# Interface mutations in a minibinder against Vibrio flavodoxin

An arginine set among aromatic and aliphatic side chains distinguished this site on the target, a flavodoxin from Vibrio. All structures and binding outcomes described here were computed predictions, and none was measured experimentally.

Target sequence: MTTLIPQIAQIKNSWLYQQIDVQFPTKESLKGLELYKQAVATREYQVVTELPTIETPFSPDDIFLVDFHRLTVMFALIQASQWQSDFEQEMIVEFLTQIIYSEPCSLYLGFQSGEPVAAAIITKSEQNVLISDVVIKGREPSSTDFIAALLSKLSNEFPANIEILIEK

Starting minibinder, 86 residues: GIYEELRNFLKSMAEQGDQEAYRILQFLEYLYNNPKDKYIELMARIAKRDIRQMLKVYRDDPEKRRKFEEIYDFVDYMLREYRRSQ

Predicted complex (target, then binder):
């Protein structure tokens, strides 16, 4: 069943899909896109009504913008961990490593003890901010802690009263 | 040597504001100093895509096209050396 998807989520999805909208995309990246579309079709959205309290051990200082190839690879590998098979994970990695950094989406990684443990995409529009594609490797930190730290890190990058949505 | 020649070419382009050249430069320097990094082959896939795009951008500039072909070949050379040492 196709659900109503918030406009900012449509913006993020279109942004991702355009990363492989080229004349001769690889078969692997097309399969990765197909797998991603299947996953995103079941996602839900929640408006943030109260900012969660940051708890240890995750802080804004452990969150980094993805701005170099090594971080893109780490981001893709964390995202791919949501798929069960090695084949599916390879296809997702092929898809996500096609990303060229550009507005309106930014990729973020969370680190713990020097290792990447969390990933998310931040999308900004005039009316909204979307936190999406939140993945935590393993059981900790919680997604709530990661989201809280991410919002704290970015607090000065959008208007104080902007509506924030979380994709689940 | 060849690394320094290619590095200087990319650095000159990056200083002129070419963002793709800057990203390729960052990778080339990383590859040269960290050829055994566990992520190096996946990083190289990204860099090769960027280099192929530059070959298209400069299809009518034989000097720059040749340099980007040399950079692509250098990346392959370094990866072969890494695989051989595994």
């Amino acid at each position: 069943m196709t659900t109503l998807i918030p406009q900012i989520a449509q913006i993020k999805n279109s942004w991702l899909y355009q990363q492989i909208d080229v004349q001769f995309p690889t078969k692997e990246s097309l399969k990765g896109l197909e797998l991603y579309k299947q996953a995103v079709a079941t996602r839900e959205y929640q408006v943030v009504t109260e900012l969660p309290t940051i708890e240890t051990p995750f802080s804004p200082d452990d969150i980094f913008l993805v701005d170099f190839h090594r971080l893109t690879v780490m981001f893709a590998l964390i995202q791919a961990s949501q798929w069960q098979s090695d084949f599916e994970q390879e296809m997702i990695v092929e898809f996500l490593t096609q990303i060229i950094y550009s507005e309106p989406c930014s990729l973020y990684l969370g680190f713990q003890s020097g290792e990447p443990v969390a990933a998310a995409i931040i999308t900004k529009s005039e009316q909204n901010v979307l936190i999406s594609d939140v993945v935590i490797k393993g059981r900790e930190p919680s997604s709530t802690d990661f989201i809280a730290a991410l919002l704290s890190k970015l607090s000065n990058e959008f208007p104080a009263n902007i509506e924030i949505l979380i994709e689940k | 040597g060849i690394y320094e020649e290619l590095r200087n070419f990319l650095k000159s382009m990056a200083e002129q504001g070419d963002q793709e050249a800057y990203r390729i430069l960052q990778f080339l320097e990383y590859l040269y100093n960290n050829p055994k990094d566990k992520y190096i082959e996946l990083m190289a896939r990204i860099a090769k895509r960027d280099i192929r795009q530059m070959l298209k951008v400069y299809r009518d500039d034989p000097e720059k096209r040749r340099k980007f072909e040399e950079i692509y070949d250098f990346v392959d050379y370094m990866l072969r050396e890494y695989r051989r040492s595994q």

That arginine, target R70, initially formed a salt bridge with binder D37 and lay against binder Y30, Y39 and M43. The binder's helix 2 covered target F68, while its helix 3 reached from target H69 and V73 to E94, T97 and Q98. Each variant added binder mutations to the baseline, the best design up to that point.

## Q19→D and V57→I

Together, Q19→D and V57→I were predicted to strengthen binding. Neither position had previously held a stable contact. Now D19 in helix 2 rested against target I100, I57 in helix 3 met target F24, and binder R23 gained a hydrogen bond to the backbone of target T97. Isoleucine's extra carbon may have helped it reach the aromatic ring, although the mutations' contributions could not be separated. Both entered the baseline.

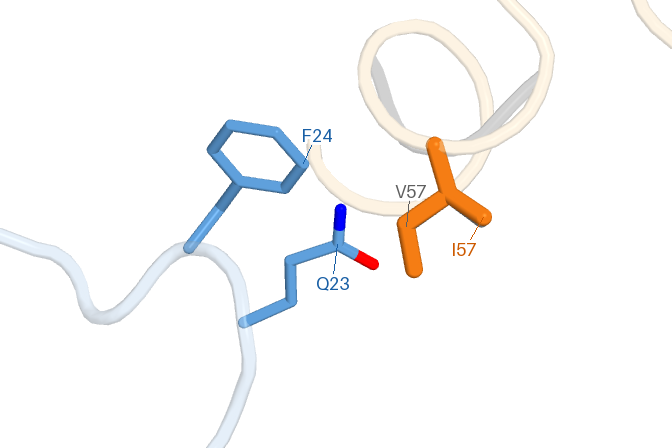
V57→I near target Q23 and F24, with the old binder overlaid on the new pose, the old side chain gray, the new one orange and target residues blue. These views use one predicted model apiece and draw its polar contacts as dashes; the description keeps to bonds found in a majority of the models.

## R23→P and L42→F

R23→P with L42→F was predicted to weaken binding severely. Binder R23 had contacted target H69 and Q98 and hydrogen-bonded to the target backbone at T97, Q98 and I99, while L42 in helix 3 had covered target V73 and L77. The variant could not be placed reliably. Proline cannot supply those hydrogen bonds and may have distorted helix 2, though the bulkier phenylalanine could also have interfered.

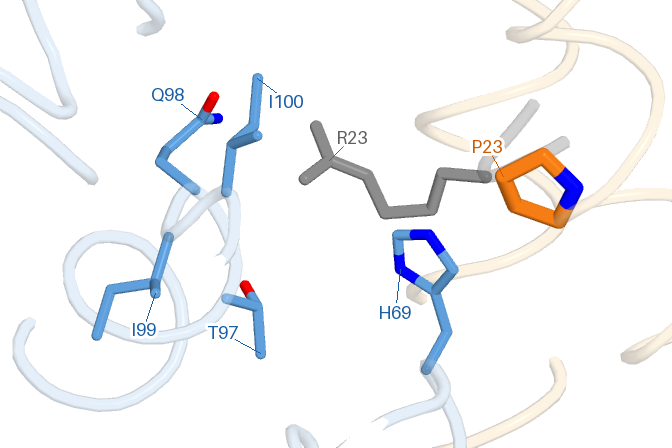
R23→P with target H69 and T97 through I100.

## E20→M and R23→N

Predicted binding fell sharply with E20→M and R23→N in helix 2. E20 had grazed target V22 and Q98, whereas methionine found no lasting partner. N23 only brushed target I100 and was probably too short to reach the backbone that arginine had engaged.

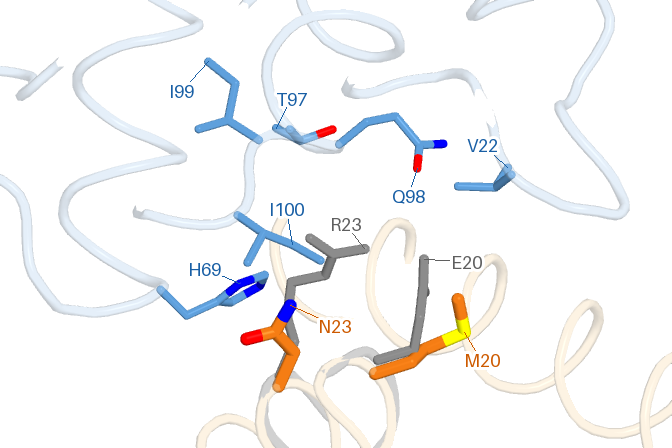
R23→N and E20→M with target V22, H69 and T97 through I100.

## M43→D and K56→L

The helix 3 mutations M43→D and K56→L weakened predicted binding. D43 stayed against target R70 and added a salt bridge to it, while L56 touched target F24 as lysine had. Binder Y39 lost target M74. The new charge pair may not have repaid the cost of stripping water from a carboxylate in largely nonpolar surroundings.

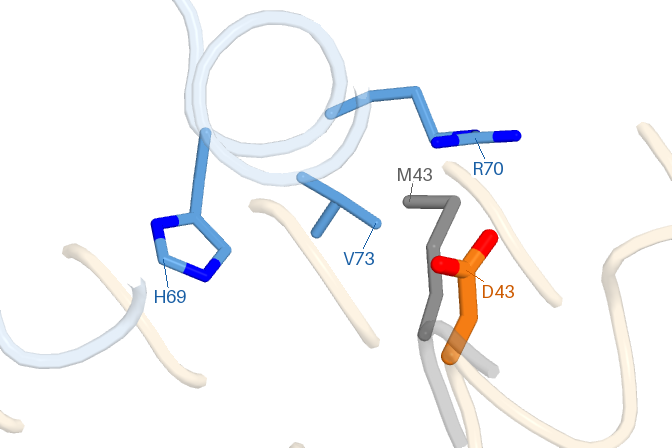
M43→D with target H69, R70 and V73.

## K38→R and L42→R

Binding was predicted to weaken with K38→R and L42→R. Binder loop residue K38 had formed a salt bridge with target E115, but R38 sat near target R70, where like charges would repel. R42 kept leucine's contacts with target V73 and L77 and paired with target E90. Repulsion, along with lost packing by binder D19 and I57, may have outweighed that gain.

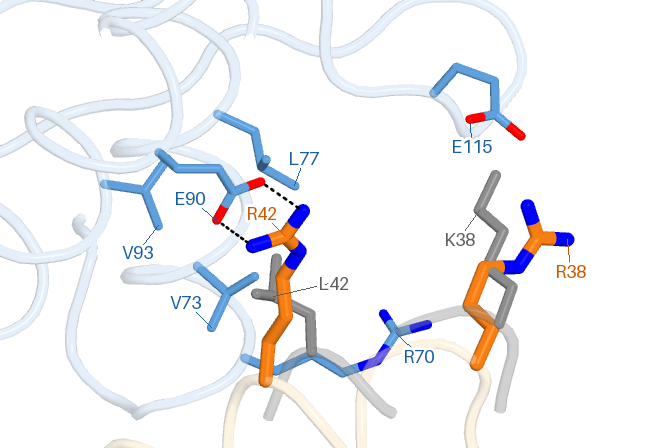
L42→R and K38→R with target R70, V73, L77, E90, V93 and E115.

## R23→T and I57→V

Combining R23→T with the reversion I57→V greatly weakened modelled binding. T23 retained target H69 but lost target Q98 and the backbone hydrogen bonds. Because V57 still touched target F24, losing arginine's reach seemed the likelier cause.

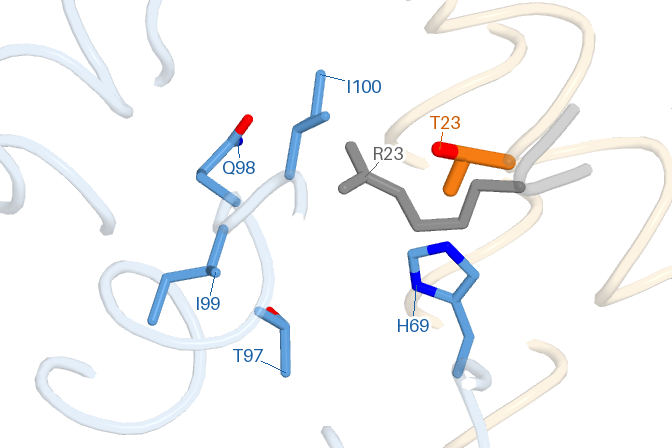
R23→T with target H69 and T97 through I100.

## E20→T and Y39→M

The variant carrying E20→T and Y39→M was expected to bind more weakly. T20 gave up glutamate's marginal contacts. In the binder loop, M39 kept target R70 and M74 but exchanged target L77 for V73. A flexible chain may have covered this patch less well than a broad ring, although binder D19 and R23 also lost contacts.

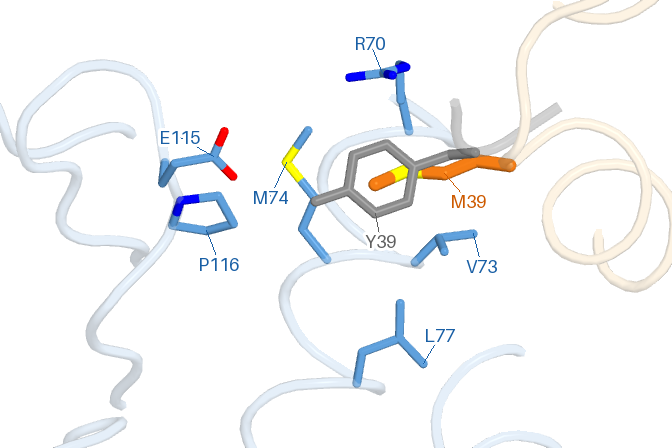
Y39→M with target R70, V73, M74, L77, E115 and P116.

## Y30→F and I46→T

Binding was predicted to strengthen with Y30→F and I46→T. F30 in helix 2 remained against target F68 and R70 without tyrosine's hydrogen bond to the latter. In helix 3, T46 touched target H69, T72 and T97, where the baseline's isoleucine had met only T97. The binder shifted, bringing its R23 to target Y101, Y39 to target V73 and M43 to target F68, while its D19 left target I100. The smaller threonine may have allowed closer seating, but neither mutation was tested alone. Both were carried into the baseline.

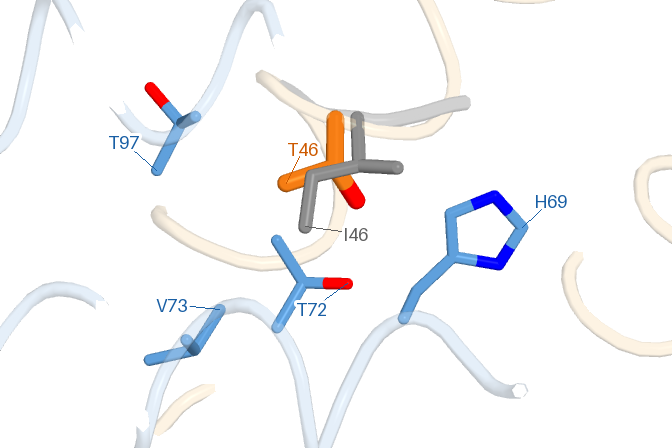
I46→T with target H69, T72, V73 and T97, the old binder superimposed on the new pose.

## Q26→E and R65→Y

Q26→E and R65→Y left predicted binding essentially unchanged. Glutamate, similar in shape to glutamine, preserved the helix 2 contact with target F68. Position 65 in helix 4 had no persistent target contact in either form. The baseline was retained.

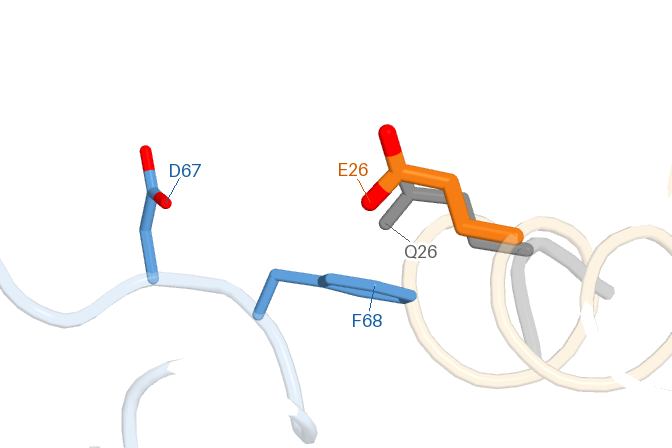
Q26→E with target D67 and F68.

## S12→N and F27→Q

Weaker binding was predicted for S12→N with F27→Q. Position 12 in helix 1 stayed out of the interface. Q27 in helix 2 kept phenylalanine's contact with target H69 and added a hydrogen bond, but the binder moved and its R45 lost the salt bridge to target E94. The hydrogen bond was perhaps a poor substitute for aromatic packing.

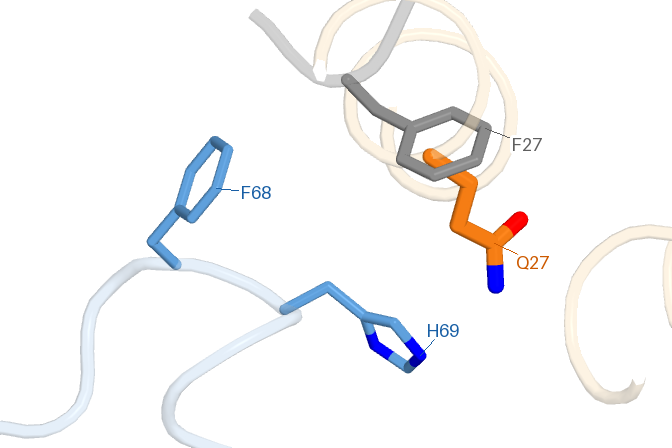
F27→Q with target F68 and H69.

## F27→Q and R45→K

Pairing F27→Q with R45→K also weakened computed binding. Q27 again hydrogen-bonded to target H69 in a displaced pose, and the shorter K45 in helix 3 did not keep arginine's salt bridge to target E94. Both Q27 variants separated binder R23 from target Y101 and binder M43 from target F68, suggesting that the ring had helped orient the binder.

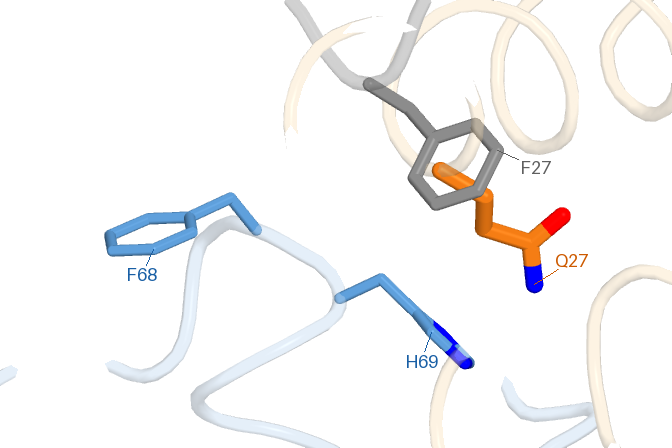
F27→Q beside target F68 and H69.

## F27→I and D37→E

F27→I and D37→E were predicted to weaken binding drastically. F27 had leaned on target H69, and D37 in the loop had paired with target R70. No dependable pose emerged, so new contacts could not explain the result. Side-chain shape and length may have mattered, since hydrophobicity and charge were conserved.

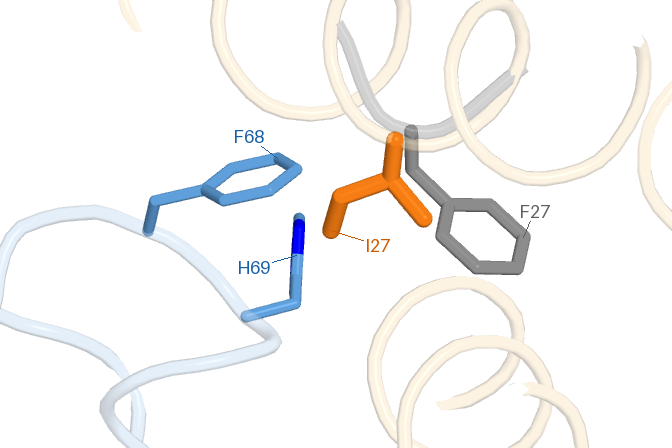
F27→I with target F68 and H69, the variant overlaid on the earlier pose.

## M43→Y and R52→K

A large loss of predicted binding followed M43→Y and R52→K in helix 3. M43 had nestled among target F68, H69, R70 and V73, and R52 had hydrogen-bonded to target Q98. The variant's placement was uncertain, but a rigid ring plausibly failed to fit where methionine could bend.

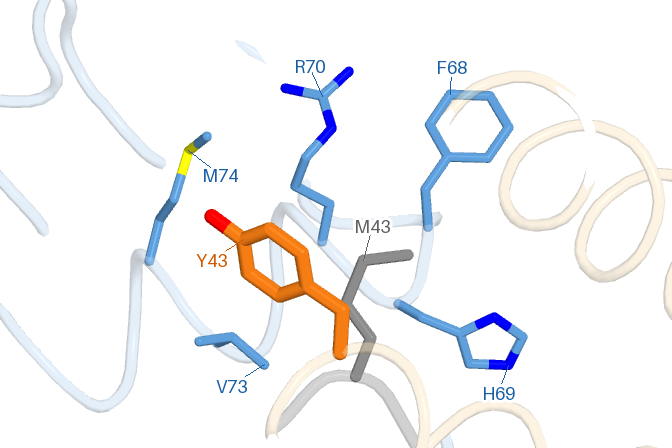
M43→Y with target F68, H69, R70, V73 and M74, the variant overlaid on the earlier pose.

## Q26→E and A47→Q

Q26→E with A47→Q markedly weakened predicted binding. E26 still touched target F68, and Q47 in helix 3 touched target H69 as alanine had. However, the binder shifted, losing the packing of its R23 against target Y101 and the salt bridge to target E94. Since Q26→E had been tolerated earlier, crowding by the larger Q47 was the likely explanation.

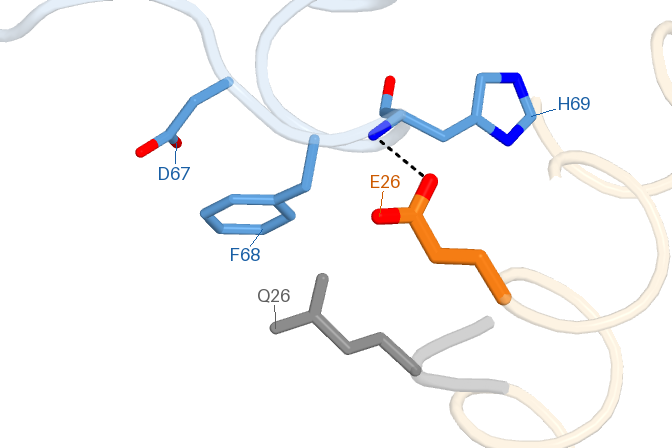
Q26→E with target D67, F68 and H69.

## D19→K and Q26→M

Modelled binding was much weaker after D19→K and Q26→M. K19 reached target I100, which aspartate no longer touched, but M26 let go of target F68. As the pose changed, binder M43 also left that ring and binder R45 parted from target E94. Either mutation could have driven the rearrangement.

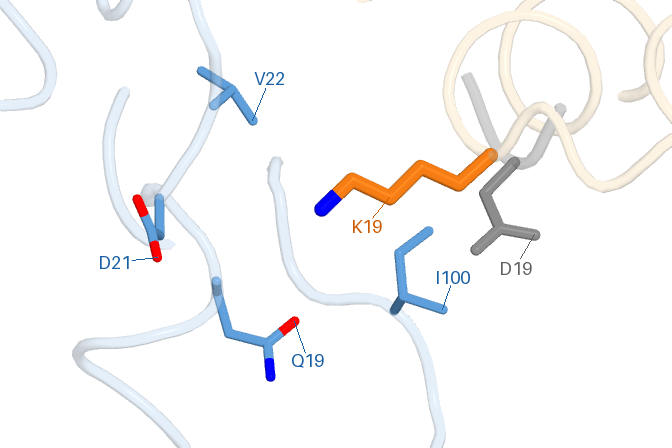
D19→K with target Q19, D21, V22 and I100, the old binder superimposed on the new pose.

## R23→E and R49→Y

R23→E and R49→Y were predicted to weaken binding greatly. R23 had rested on target Y101, while R49 in helix 3 had contacted target Q98 and I100 and hydrogen-bonded to the backbone of target Q19. No reliable complex was obtained. Removing both arginines probably deprived this edge of the site of long side chains able to pack and donate hydrogen bonds.

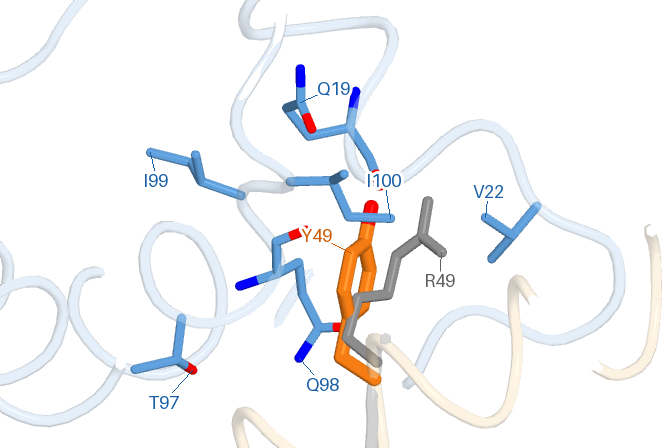
R49→Y with target Q19, V22 and T97 through I100, the variant overlaid on the earlier pose.

## The design with Q19→D, Y30→F, I46→T and V57→I

The best design carried these four mutations. Its interface was modelled with confidence, and it was predicted to bind far more strongly than the starting minibinder.

Final sequence: GIYEELRNFLKSMAEQGDDEAYRILQFLEFLYNNPKDKYIELMARTAKRDIRQMLKIYRDDPEKRRKFEEIYDFVDYMLREYRRSQ

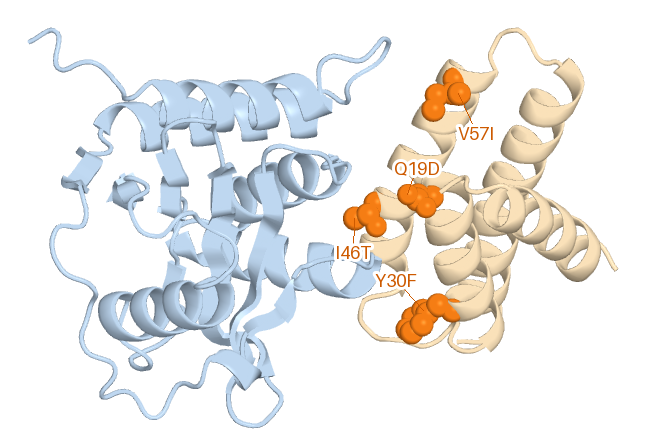
The final complex, with the target pale blue, the binder pale orange and side chains that differ from the start as orange spheres.

Although paired mutations left individual roles inferred, the predictions favored a closely fitted, mostly nonpolar surface over target F68, H69, R70 and V73. On the binder, this meant aromatic rings at 27, 30 and 39, leucine at 42, flexible methionine at 43, and small residues at 46 and 47. Around that core, the favored design paired binder D37 with target R70 and binder R45 with target E94, and extended its arginines at 23 and 49 toward target Q98 through Y101.

The predictions disfavored variants that replaced binder R23 or F27, enlarged A47, put a charge or ring at 43, or brought positive charge near target R70. An added hydrogen bond or salt bridge was no assurance of stronger predicted binding when existing packing was lost.